Target, cytidine deaminase: MKDQLIQEAIEARKQAYVPYSGFQVGAAVLTGGKVYRGCNVENASYGLTNCAERTAIFKAVSEGEGGHKLEAIAIVADTEGPVSPCGACRQVIAEFSDRNTKIYLTNLHGNTEEWTIDRLLPGAFQADDMEKK

Starting antibody Fv: VH: EVQLVQSGAEVKKPGESLKISCKGSGYDYIYIRDGWVRQMPGKGLEWMGDILFDRLITTYSEKFKVQVTISADKSISTAYLQWSSLKASDTAMYYCARKVVGEDDKTNGVYTYWGQGTLVTVSS VL: DIVMTQTPLSLSVTPGQPASISCRSSQSLVGHYGLIMLHWYLQKPGQSPQLLIYKVSNRASGVPDRFSGSGSGTDFTLKISRVEAEDVGVYYCSQGFEKLTTFGQGTKVEIK

Binder residues carry H: for the heavy chain or L: for the light chain, and unprefixed residues belong to the target. Numbering is sequential along each chain, with no antibody scheme. All structures and binding outcomes were computed, not measured at the bench.

The site consisted mostly of loops. In the starting model, the heavy chain covered the stretch from Tyr17 to Gly22 with H:Tyr31, H:Arg33, H:Leu52, H:Arg55, H:Val101 and H:Asn108. On the light chain, L:Tyr33 reached between Phe23, Val25, Cys51, Val83 and Pro85 to Glu53, L:His32 lay against Tyr46, and L:Lys99 rested on Ala44.

The first trial, H:V101W, was a probable impairment, and a large one. In CDR-H3, H:Val101 had sat against Gly22, but with tryptophan the binder could not be placed reliably on the target. A side chain facing glycine lies close to the target's backbone, so there may have been no room for an indole ring. Valine stayed.

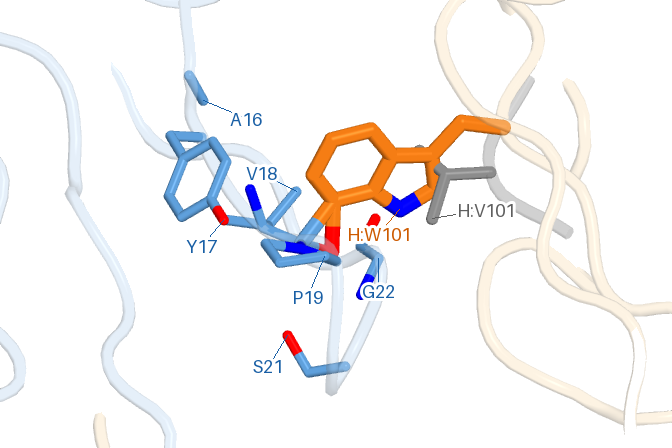
H:V101W beside the target loop from Ala16 to Gly22, with the old side chain in gray, the new one in orange and target residues in blue. Each close-up shows one of several predicted models, with close polar atoms joined by dashes; the description keeps to bonds found in a majority of the models.

The predicted outcome of L:Y33I for target engagement was a large loss. In CDR-L1, L:Tyr33 had filled a largely hydrophobic pocket while hydrogen bonding to Glu53 and the backbone of Ala52. The isoleucine variant had no dependable binding pose and was dropped. A short, branched side chain presumably could neither fill the ring's space nor satisfy its polar partners.

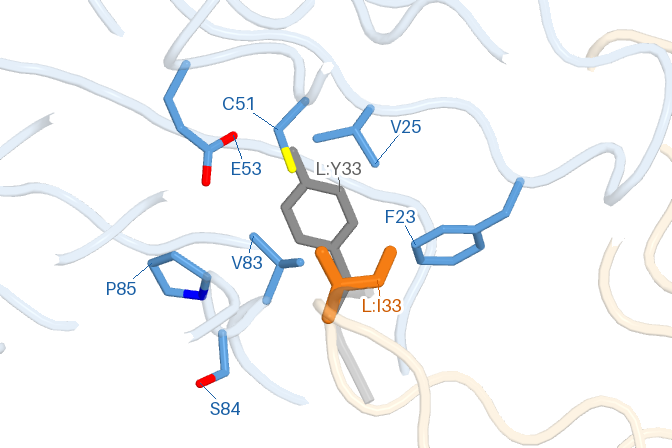
L:Y33I laid onto the earlier design's pose, among Phe23, Val25, Cys51, Glu53, Val83 and Pro85.

With H:K99R, the binder was predicted to bind more strongly than the best design so far. H:Lys99 in CDR-H3 had only grazed Tyr20, and arginine held no steady contact in this model. Elsewhere, H:Val101 gained packing against Pro19, while L:His32 lost its backbone hydrogen bond to Tyr46 and L:Met37 left Ser21. These shifts did not clearly explain the gain. The mutation was carried forward.

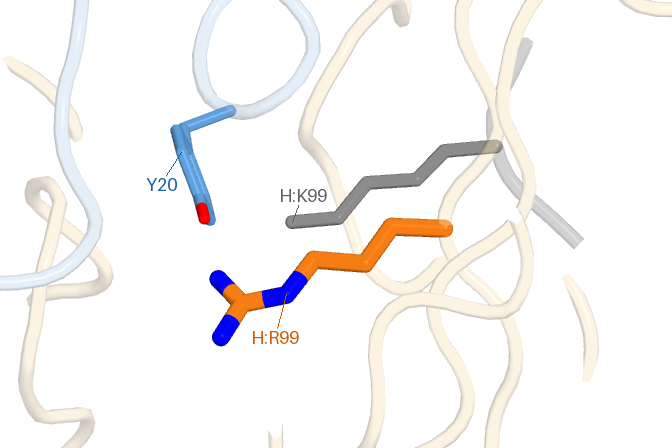
H:K99R shown with Tyr20.

L:Y33F probably cost affinity, according to the prediction. Phenylalanine kept the tyrosine's packing against Phe23, Val25, Val83 and Pro85 and added Ser84. It lost contact with Cys51 and Glu53, however, and could not hydrogen bond to Glu53 or the Ala52 backbone. Since the residues differ only by a hydroxyl, that group appeared to matter in its own right. Tyrosine was retained.

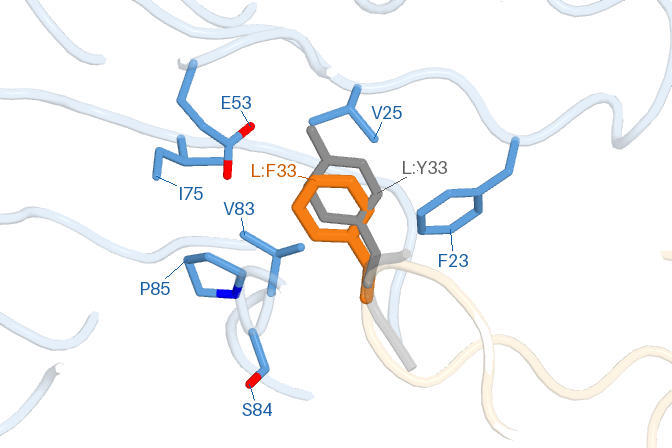
L:Y33F among Phe23, Val25, Glu53, Val83, Ser84 and Pro85.

H:R33I was a probable improvement against the target. This CDR-H1 position packed against Tyr20 both before and after, so no new contact accounted for the result. One plausible reading is that a compact hydrophobic side chain suited the aromatic ring better than a long, flexible one whose charge is costly to shield from water. H:Ile33 joined H:Arg99 in the best design so far.

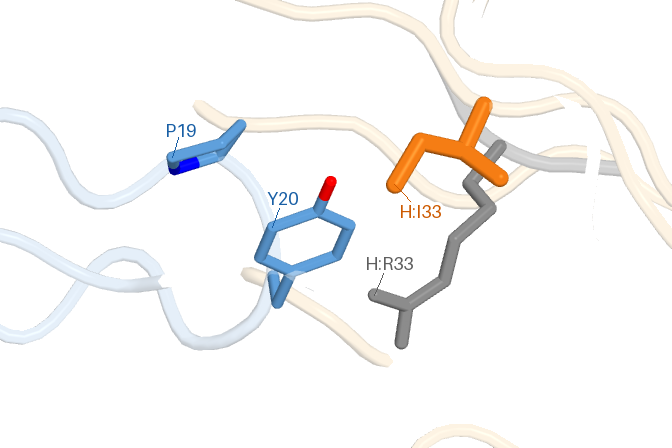
H:R33I next to Pro19 and Tyr20.

The computed outcome of L:K99Y was an improvement in engagement. In CDR-L3, lysine had touched only Ala44. Tyrosine instead packed against Tyr20, Glu42 and Tyr46 and hydrogen bonded to Glu42 and Thr49, while H:Leu52 gained contact with Tyr20. This patch mixes aromatic and polar groups, and tyrosine probably suited it by offering both a ring and a hydroxyl. The mutation was kept.

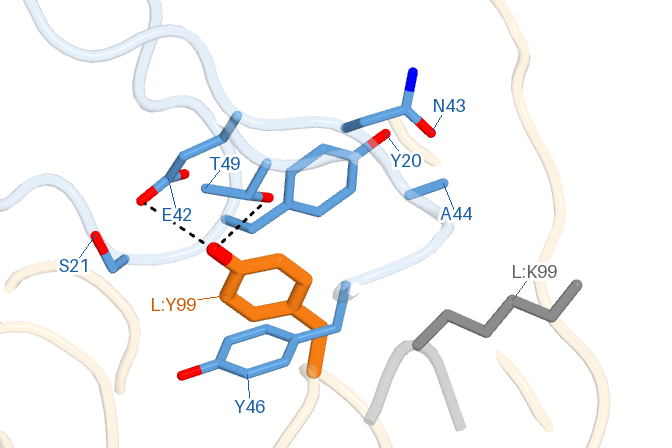
L:K99Y with Tyr20, Glu42, Ala44, Tyr46 and Thr49.

The H:Y31F variant was expected to bind about as strongly as the best design so far. Phenylalanine at this CDR-H1 position covered Tyr17, Val18 and Pro19 just as tyrosine had, which suggested that the ring did the work here. L:Tyr99 lost its hydrogen bond to Glu42 without an evident penalty. The mutation was not adopted.

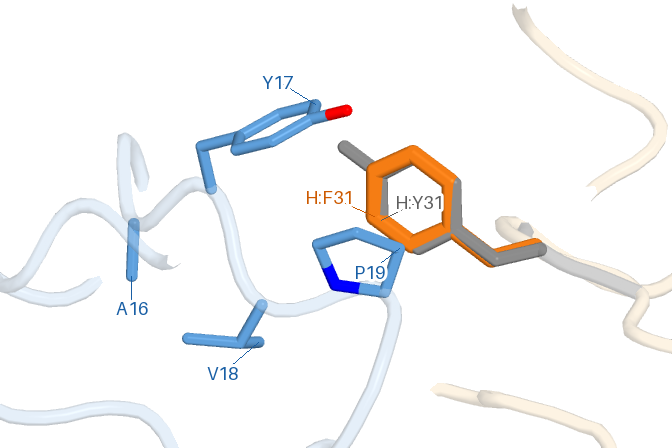
H:Y31F alongside Ala16, Tyr17, Val18 and Pro19.

For H:R55M, the prediction pointed to a loss in affinity. H:Arg55 in CDR-H2 had both leaned on Tyr17 and hydrogen bonded to it. Methionine scarcely reached that residue, and H:Leu52 lost its contact with Tyr20. Methionine is long but lacks arginine's flat, hydrogen-donating guanidinium group, which was the likely anchor. Arginine stayed.

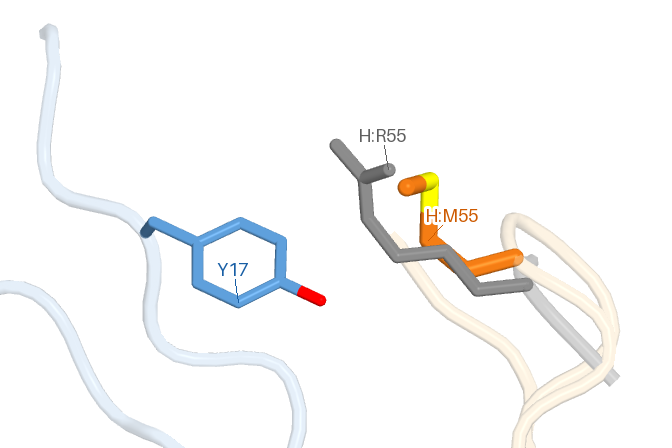
H:R55M shown with Tyr17.

L:Y33W came out as a probable impairment. Tryptophan still met Phe23, Val25, Cys51 and Val83, added Asn40 and hydrogen bonded to Glu53. It gave up the bond to the Ala52 backbone and the packing against Glu53 and Pro85. Next door, L:His32 lost its backbone hydrogen bond to Tyr46 and its contact with Thr49. The larger ring seemed to fit only by disturbing its own loop, and it was set aside.

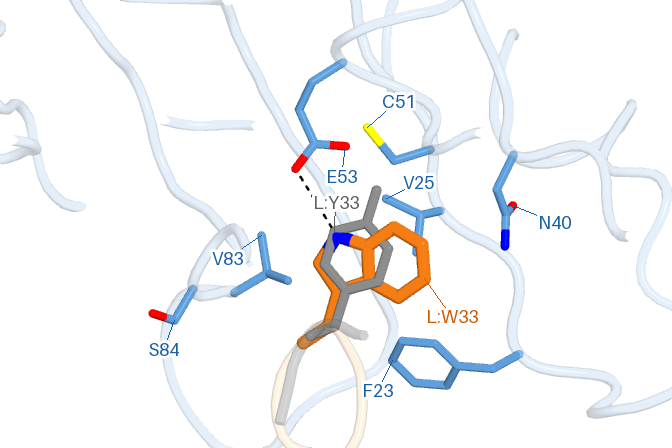
L:Y33W among Phe23, Val25, Asn40, Cys51, Glu53 and Val83.

The predicted outcome of L:Y33F, repeated now that H:R33I/L:K99Y was in place, was a large loss. The ring packed against Phe23, Val25, Val83 and Ser84, but again lacked the tyrosine's interactions with Cys51, Ala52 and Glu53. This time it also lost Pro85, and H:Leu52 came away from Tyr20. The gains elsewhere had apparently not made the hydroxyl dispensable, and tyrosine remained.

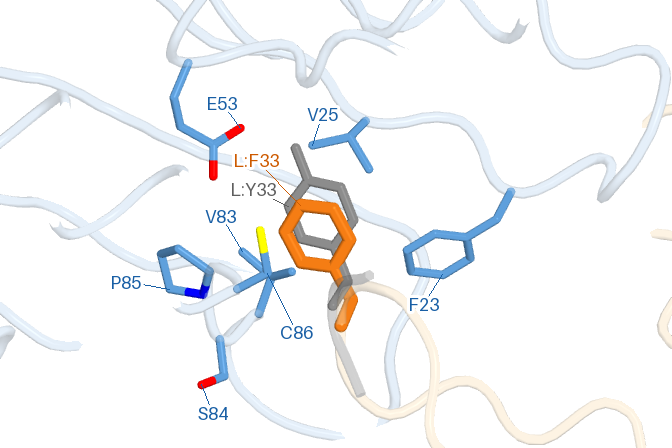
L:Y33F with Phe23, Val25, Glu53 and the stretch from Val83 to Cys86.

With L:E98M, modelled binding was about as strong as in the best design so far. Glutamate and methionine at this CDR-L3 position both lay against Tyr46. The contact probably relied on the aliphatic stem they share more than on the charge. Glutamate was left in place.

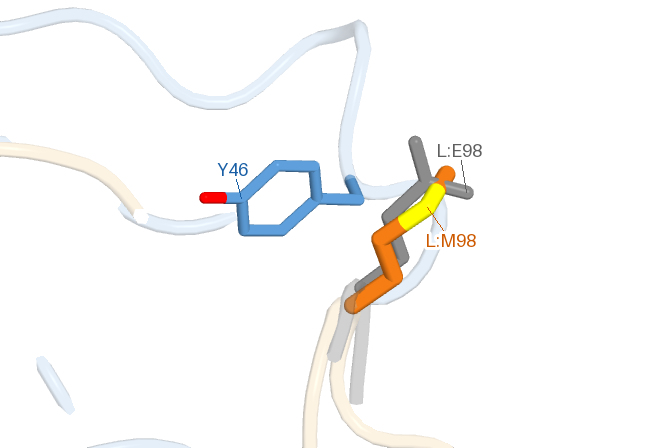
L:E98M next to Tyr46.

L:G31R read as a large loss in predicted affinity. L:Gly31 in CDR-L1 had only brushed Tyr46, yet with arginine no trustworthy pose emerged. A large side chain may have crowded Tyr46, or the loop may have needed glycine's backbone freedom to present L:His32 and L:Tyr33. Without a pose, neither explanation could be checked. Glycine stayed.

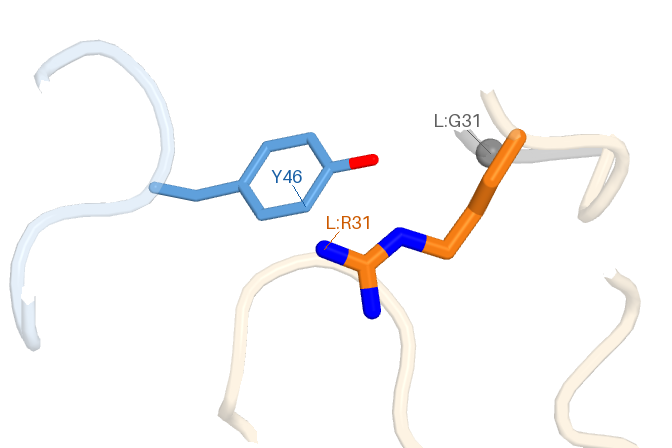
L:G31R laid onto the earlier design's pose, near Tyr46.

L:F97Y was a probable wash. Phenylalanine in CDR-L3 had made only glancing contact with Tyr46, whereas tyrosine packed against it. The added hydroxyl formed no hydrogen bond with the target, and the closer contact alone seemed to add too little to matter. The mutation was not carried forward.

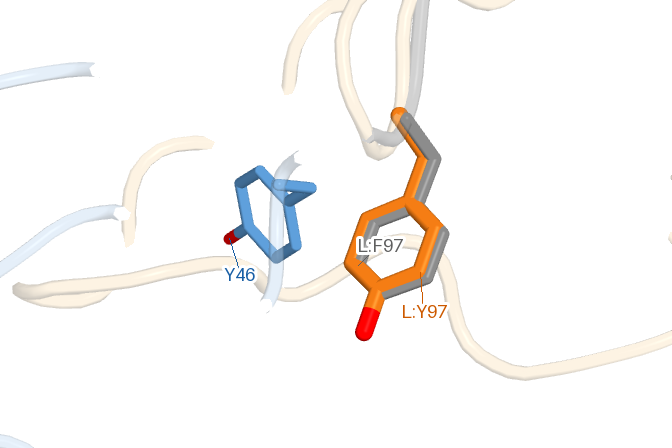
L:F97Y beside Tyr46.

The computed outcome of H:I57V was essentially no change in engagement. Both side chains at this CDR-H2 position only skimmed Tyr20 and Ala44. Trimming one carbon from so peripheral a residue probably removed little of use, and isoleucine was retained.

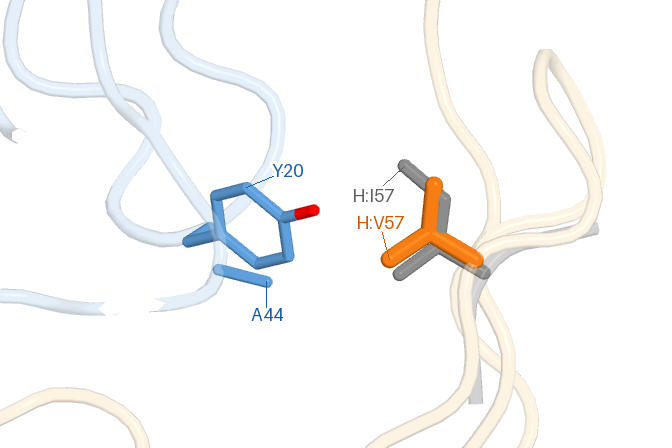
H:I57V shown with Tyr20 and Ala44.

The H:D104E variant was predicted to bind about as well as the best design so far. In the starting model, H:Asp104 in CDR-H3 had been near the like-charged Asp78, but by this trial it had no stable contact with the target. Glutamate had none either, so the longer acid seemed to have nothing to gain or lose. Aspartate stayed.

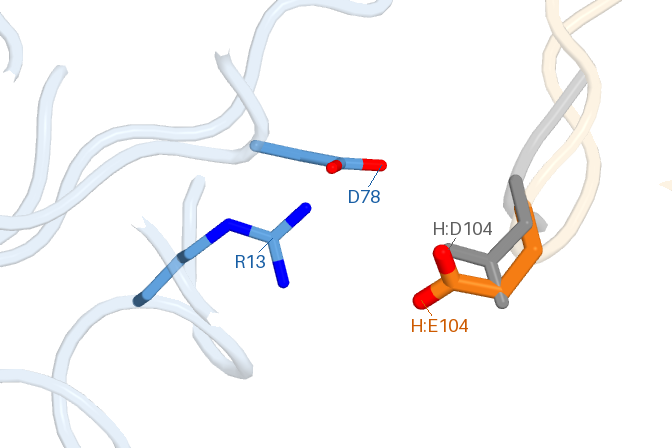
H:D104E shown with Arg13 and Asp78.

The best design overall carried H:R33I/H:K99R/L:K99Y: VH: EVQLVQSGAEVKKPGESLKISCKGSGYDYIYIIDGWVRQMPGKGLEWMGDILFDRLITTYSEKFKVQVTISADKSISTAYLQWSSLKASDTAMYYCARRVVGEDDKTNGVYTYWGQGTLVTVSS VL: DIVMTQTPLSLSVTPGQPASISCRSSQSLVGHYGLIMLHWYLQKPGQSPQLLIYKVSNRASGVPDRFSGSGSGTDFTLKISRVEAEDVGVYYCSQGFEYLTTFGQGTKVEIK

It was predicted to bind far better than the start, and its interface was modelled with confidence. In this model L:His32 had its backbone hydrogen bond to Tyr46, and H:Arg99 hydrogen bonded to the backbone of Tyr20. The latter bond might explain the arginine's benefit, although it was not seen when the mutation was introduced.

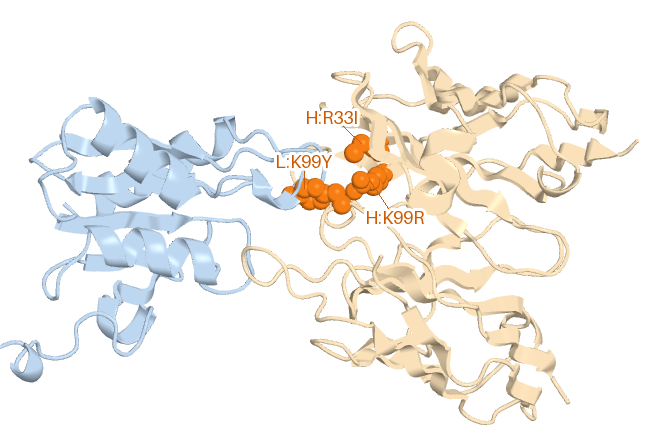
The final complex, with the target in pale blue, the binder in pale orange and the side chains that differ from the start as orange spheres.

Taken together, the predictions favored a binder that placed tyrosine at L:33, with its ring among Phe23, Val25, Val83 and Pro85 and its hydroxyl reaching Glu53 and the Ala52 backbone. They favored another tyrosine at L:99, touching Tyr20 and Tyr46 and bonding to Glu42 and Thr49. Along the loop from Tyr17 to Gly22, they preferred arginine at H:55 and H:99 and hydrophobic isoleucine at H:33, while either tyrosine or phenylalanine served at H:31. The substitutions tried at L:97, L:98, H:57 and H:104 made little difference. The predictions argued against isoleucine, phenylalanine or tryptophan at L:33, against giving up the hydrogen bond from H:55 to Tyr17, and against bulky replacements for the small H:Val101 and L:Gly31.